Client: The target is UPF0102 protein RT761_00070, from Atribacterota: MESTSKRIGQMGEEIASRIVTRRGKMKIIERNYRSRIGEIDIIARDRNTLVFIEVKTRAVLNAGFPEDSVTQYKQEKIRKVALYYLMSHGYNPNSIVFRFDVVSITFTGNDFAHPSIKYYKNAF

The starting antibody Fv is: VH: QVQLVQSGAEVKKPGSSVKVSCKASGGTFSDVFIHWVRQAPGQGLEWMGIIHPKRGVTYYNQRFKGRVTITADESTSTAYMELSSLRSEDTAVYYCARSPPGSYMLGAMDVWGQGTLVTVSS VL: DIVMTQTPLSLSVTPGQPASISCRSSQSIPKLLGITLLHWYLQKPGQSPQLLIYEVSNRFSGVPDRFSGSGSGTDFTLKISRVEAEDVGVYYCMQYLVGSVTFGQGTKLEIK

The two are predicted to dock like this:
Amino acid sequence: MESTSKRIGQMGEEIASRIVTRRGKMKIIERNYRSRIGEIDIIARDRNTLVFIEVKTRAVLNAGFPEDSVTQYKQEKIRKVALYYLMSHGYNPNSIVFRFDVVSITFTGNDFAHPSIKYYKNAF
Amino acid sequence: QVQLVQSGAEVKKPGSSVKVSCKASGGTFSDVFIHWVRQAPGQGLEWMGIIHPKRGVTYYNQRFKGRVTITADESTSTAYMELSSLRSEDTAVYYCARSPPGSYMLGAMDVWGQGTLVTVSS
Amino acid sequence: DIVMTQTPLSLSVTPGQPASISCRSSQSIPKLLGITLLHWYLQKPGQSPQLLIYEVSNRFSGVPDRFSGSGSGTDFTLKISRVEAEDVGVYYCMQYLVGSVTFGQGTKLEIK
């Protein structure tokens, strides 16, 4: 049986994917790219720009919003995983246009149909 | 524990080519970066290039432009460096080295081969 | 290309005393994705190089804590708080920029 936390995370990832493709009009290249030191939730192309996207998903009991920022430690890990991705896929990190975005998805109470969604372009 | 074992010493004439092998054992090969670095007698280290064996992606030091070819065979866990149009100044010890698997210590070389002496003389 | 200049080129140290090796780049080393790819190696006599410090200040696994790295921009430093006999060899700094990897010329460390 999947845990409640895992289910909420999966819902968040699906919502984020729809936001990226339908509202952002980006082409998703890869989801859940993994390395030994970290993972990138969504890698997408926005025209000539590669976009590395962190998805933050939370379920809260009341209308308070969780902190949307990504810790400095997590930012450094995501940057390292992105650099590995670029190098291993034949990109030149010195010349390719790229950015890091964050999608924050918050479910309040038992209402999983109407999450609060915030998109942070160039979040770090 | 990962080890990189290189092919033996070679003596070559100017104008010829050399192909040095680097076999990995005791760890993953395909999802790392393999570097080639040389060291002329009494001199410092010079980076030649890098390959990602799984994807076949290569980057070269432009100073060797057109003379160096780096390849890999994932099935045998072996990387190769071929240097063509050899000159006497290409006399050096040639090292292979790896970056750690699933890591982004890019350019950081945590495991080195024993080195292969290539002597270019008439 | 970025030129990496090490000083001193040779260093003779009494055991137990500190040592400091400077590495200076000809231009500021760009951060790739916010990461400064400046590494330090030791080549002991008759051996292949070995990694000491990666990304300016991180000690590689098994490296004693008497080794430390620091710096930014164009100026980087490797320090040994108490030199030991096994520290003898040639120390190299290295910068990584895709397609343009360069080493310093080396600093030979000897014991007095």

Consultant: All structures and binding effects here are computed predictions, not measurements.

Client: Numbering each chain sequentially, heavy Pro101 in CDR-H3 rests against target Arg36. Does Pro101→Ile reduce affinity?

Consultant: Yes, predicted affinity falls, so the start remains the incumbent. The variant has no reliable pose, but proline's rigid ring may help shape the loop.

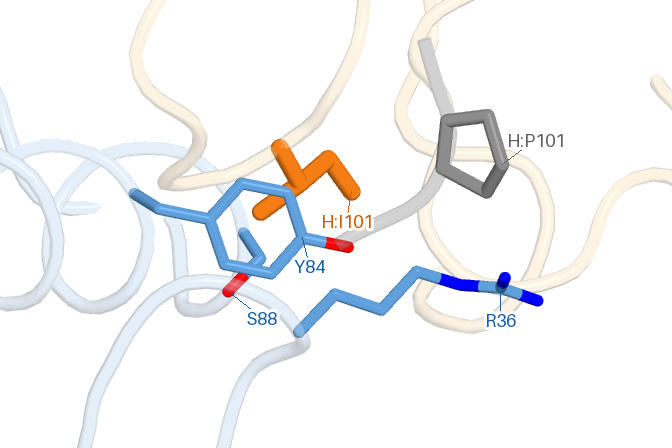
Heavy Pro101→Ile overlaid on the incumbent's pose, old side chain gray and new orange, with target Arg36, Tyr84 and Ser88 blue. Each close-up shows one of several predicted models, with close polar atoms joined by dashes; the discussion ignores those that don't recur across predictions.

Client: Heavy Tyr104 lies against target Lys80. What's the verdict on Tyr104→Phe together with heavy Pro101→Ile?

Consultant: Unfavorable, with weaker predicted binding, so neither stays. The pose is uncertain; losing the proline, already costly alone, may explain the drop.

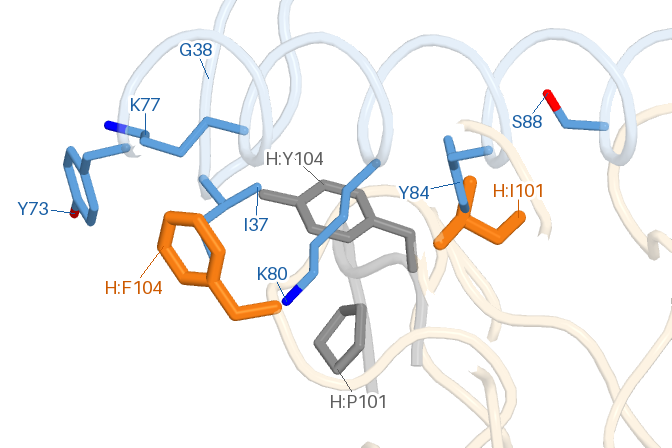
Heavy Tyr104→Phe and Pro101→Ile overlaid on the incumbent's pose, near target Ile37, Lys80 and Tyr84.

Client: Tighter or looser binding after heavy Tyr104→Phe alone, beside target Lys80?

Consultant: Neither, really, in the model, so tyrosine stays. Phenylalanine only grazes Lys80, suggesting that neither the hydroxyl nor that packing matters much.

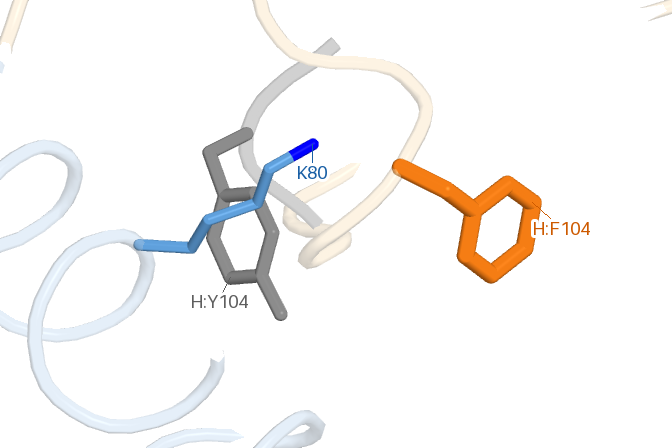
Heavy Tyr104→Phe beside target Lys80, with the incumbent overlaid on the new pose.

Client: What's the binding verdict on heavy Tyr104→Thr, which removes that ring altogether?

Consultant: Indifferent: no real predicted change, and the incumbent stands. Threonine touches target Ile37 and makes a backbone hydrogen bond to Lys80, while heavy Asp31 gains packing against target Tyr84. The ring appears dispensable.

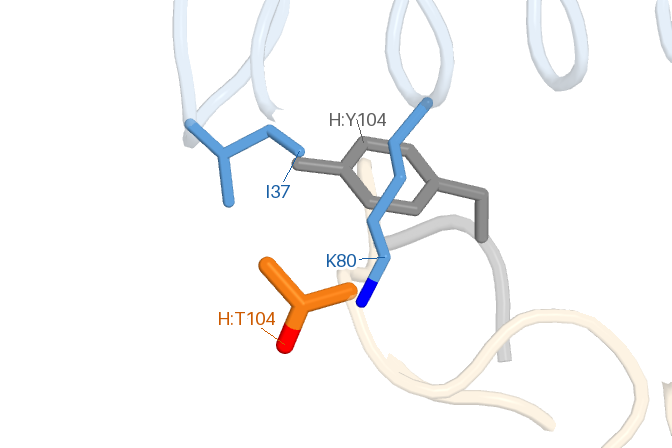
Heavy Tyr104→Thr near target Ile37 and Lys80, with the incumbent overlaid on the new pose.

Client: Light Leu33 in CDR-L1 contacts target Arg79, Ala82, Leu83, Phe98 and Phe100, and its backbone hydrogen-bonds to Arg79. Does Leu33→Ala reduce affinity?

Consultant: No, it raises predicted affinity, making this the incumbent. Alanine touches just Arg79 and Phe98. Fewer contacts don't explain a gain, though leucine may have crowded this spot.

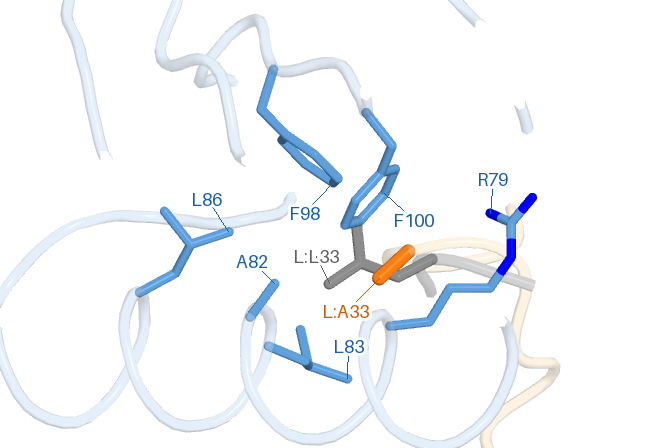
Light Leu33→Ala among target Arg79, Ala82, Leu83, Phe98 and Phe100.

Client: Heavy Phe33 in CDR-H1 sits against target Tyr84, Met87 and Ser88. What's the verdict on Phe33→Asn?

Consultant: Unfavorable, with far weaker predicted binding, so phenylalanine stays. The variant can't be placed confidently, but a small polar amide probably cannot replace a broad nonpolar ring against this helix.

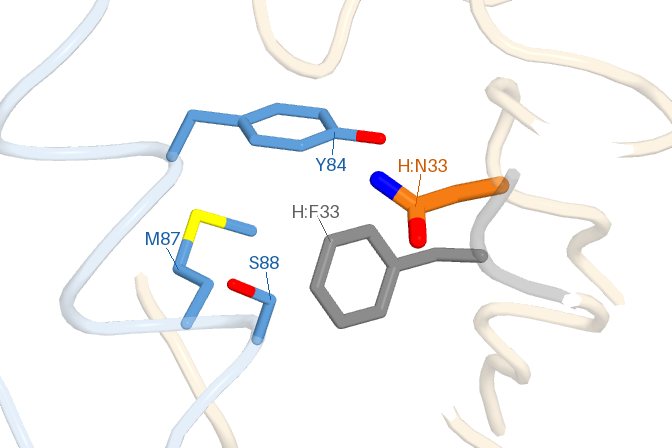
Heavy Phe33→Asn beside target Tyr84, Met87 and Ser88.

Client: In the incumbent, heavy Tyr104 now leans on target Ile37. Tighter or looser after Tyr104→Leu?

Consultant: Neither, by prediction, so it isn't kept. Leucine meets target Lys80 through packing and a backbone hydrogen bond. Heavy Pro101 and Ser103 lose their respective contacts with target Arg36 and Lys80, while light Glu55 escapes the like charge of target Glu76. These shifts may cancel, or the position may simply be tolerant.

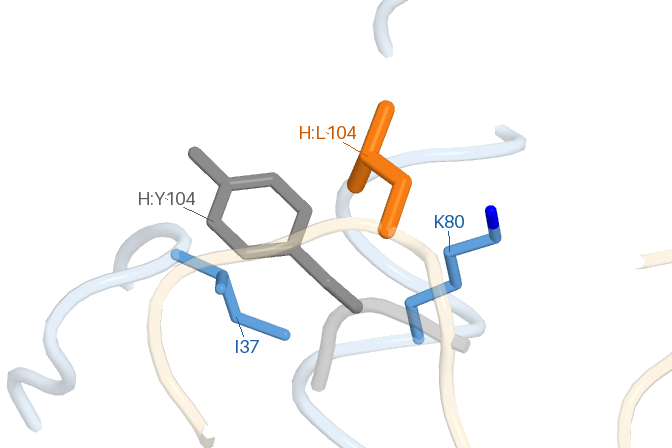
Heavy Tyr104→Leu near target Ile37 and Lys80.

Client: Light Glu55 in CDR-L2, though near target Glu76, forms a salt bridge with Lys80. Light Val98 in CDR-L3 touches target Met87 and Pro93. What's the binding verdict on Glu55→Val with Val98→Pro?

Consultant: Unfavorable: much weaker computed binding, and both are dropped. No dependable pose emerges. Losing the salt bridge is a plausible cause, but this round cannot separate the mutations.

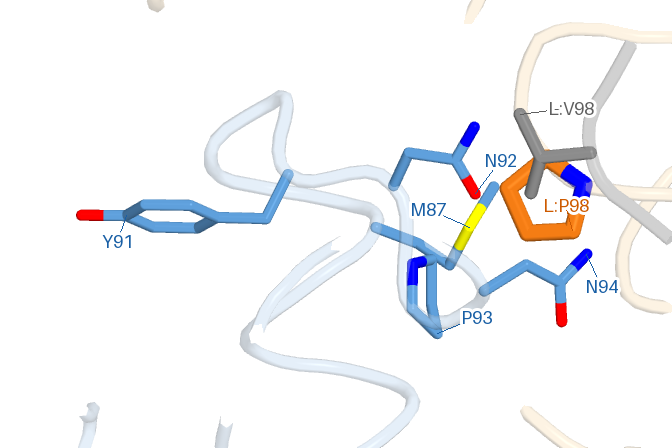
Light Val98→Pro near target Met87, Asn92 and Pro93.

Client: Light Tyr96 in CDR-L3 also presses against target Met87. Does Tyr96→Phe reduce affinity?

Consultant: No, modelled affinity rises, and Phe96 joins light Ala33 in the incumbent. The ring still meets Met87, so the contacts offer no explanation. Perhaps a hydroxyl is costly to bury beside nonpolar methionine.

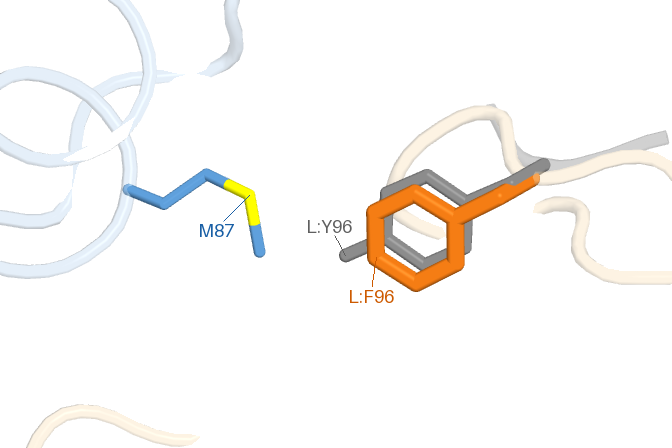
Light Tyr96→Phe beside target Met87.

Client: Heavy His52 in CDR-H2 hydrogen-bonds to target Tyr84 and nestles against it and Ser88. What's the verdict on His52→Thr?

Consultant: Unfavorable, with far weaker binding expected; histidine stays. Threonine keeps Ser88 but loses Tyr84, probably being too short. New hydrogen bonds from heavy Ser103 to the target backbone at Lys80 and Val81 apparently don't compensate.

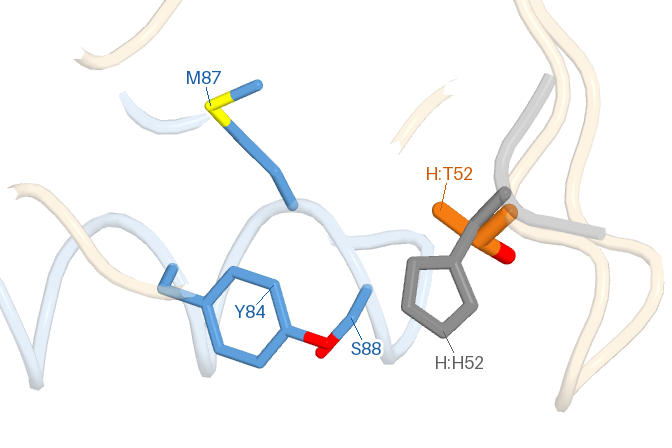
Heavy His52→Thr near target Tyr84, Met87 and Ser88.

Client: Light Gly34 in CDR-L1 just brushes target Arg79. Tighter or looser after Gly34→Lys?

Consultant: Neither, really, as modelled, so glycine remains. Lysine lies against Arg79, but repulsion between their positive charges may offset the added packing.

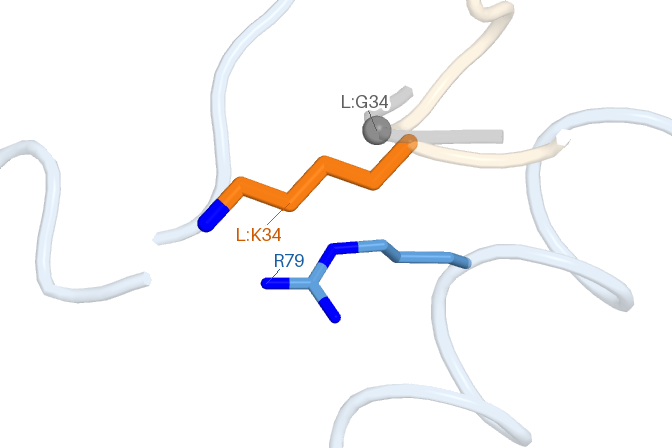
Light Gly34→Lys beside target Arg79.

Client: Heavy Tyr59 in CDR-H2 hydrogen-bonds to the target backbone at Met87 and Tyr91, and touches Met87 and Gly90. Light Phe96 also meets Met87. What's the binding verdict on Tyr59→Asn with Phe96→Leu?

Consultant: Unfavorable: far weaker predicted binding, so the incumbent holds. There is no trustworthy pose. Removing both rings could strip packing and hydrogen bonds from around Met87, but neither mutation can be blamed individually.

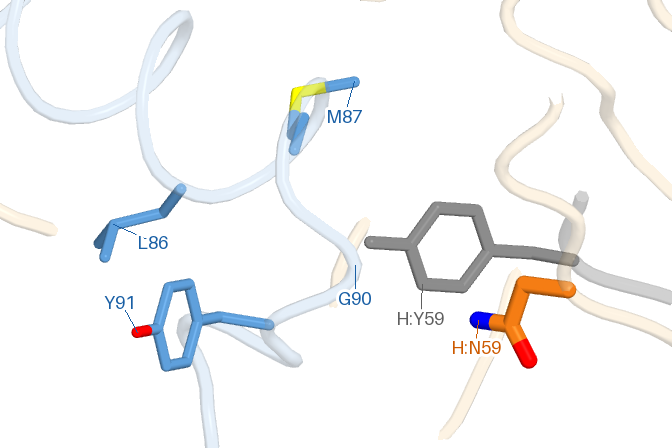
Heavy Tyr59→Asn near target Met87, Gly90 and Tyr91.

Client: Back to heavy Phe33, against target Tyr84, Met87 and Ser88. Does Phe33→Leu reduce affinity?

Consultant: Yes, it reduces predicted affinity and is set aside. Leucine scarcely reaches Met87, and heavy Pro101 loses a contact with target Tyr84. Being nonpolar seems insufficient here; the ring's size and flat shape probably matter.

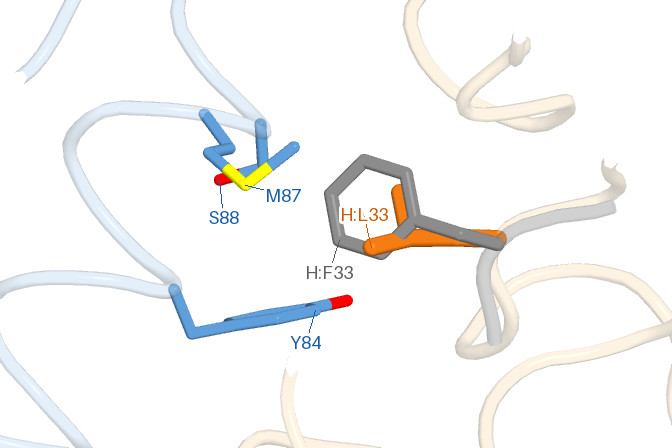
Heavy Phe33→Leu beside target Tyr84, Met87 and Ser88.

Client: Heavy Gly107 in CDR-H3 has no consistent target contact. Light Val98 touches target Met87 and Pro93, with a backbone hydrogen bond to Asn94. What's the verdict on Gly107→Phe with Val98→Pro?

Consultant: Favorable: predicted binding improves, and both are kept. Phe107 reaches target Leu83 and Met87. Pro98 loses the hydrogen bond but contacts target Met87, Asn92 and Pro93. Light Pro30 gains contact with target Asn94, while heavy Pro101 loses target Tyr84. The new ring plausibly fills a nonpolar gap, though neither mutation appears alone.

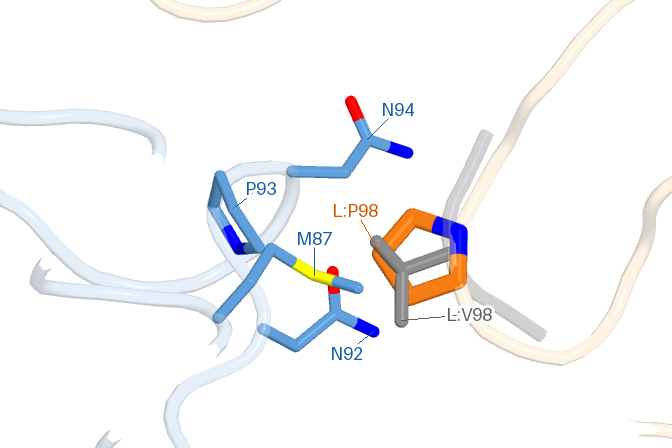
Light Val98→Pro near target Met87, Asn92, Pro93 and Asn94.

Client: Which design is best overall?

Consultant: The one combining heavy Gly107→Phe with light Leu33→Ala, Tyr96→Phe and Val98→Pro. Its predicted binding is far better than the start's, with moderate confidence in the interface: VH: QVQLVQSGAEVKKPGSSVKVSCKASGGTFSDVFIHWVRQAPGQGLEWMGIIHPKRGVTYYNQRFKGRVTITADESTSTAYMELSSLRSEDTAVYYCARSPPGSYMLFAMDVWGQGTLVTVSS VL: DIVMTQTPLSLSVTPGQPASISCRSSQSIPKLAGITLLHWYLQKPGQSPQLLIYEVSNRFSGVPDRFSGSGSGTDFTLKISRVEAEDVGVYYCMQFLPGSVTFGQGTKLEIK

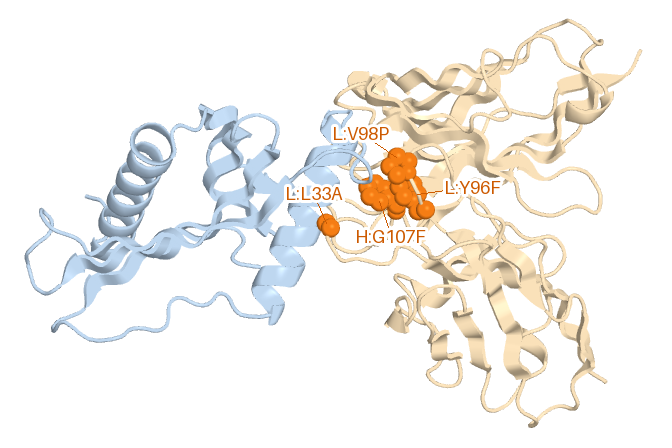
The final complex, target pale blue and binder pale orange, with side chains differing from the start as orange spheres.

Client: What does this target want from a binder?

Consultant: The predictions favor rings around the target helix bearing Leu83, Tyr84, Met87 and Ser88. Single mutations support phenylalanine at heavy 33, a hydrogen-bonding histidine at heavy 52, and phenylalanine over tyrosine at light 96. They also favor rigid heavy Pro101 and small light Ala33.

Only paired mutations support heavy Tyr59 and Phe107, light Pro98, and light Glu55 opposite target Lys80, so those are less certain. Heavy 104 accepts varied side chains without improving, and lysine beside target Arg79 adds nothing. Above all, the predictions argue against replacing the rings around target Tyr84 and Met87 with smaller side chains, whether polar or nonpolar.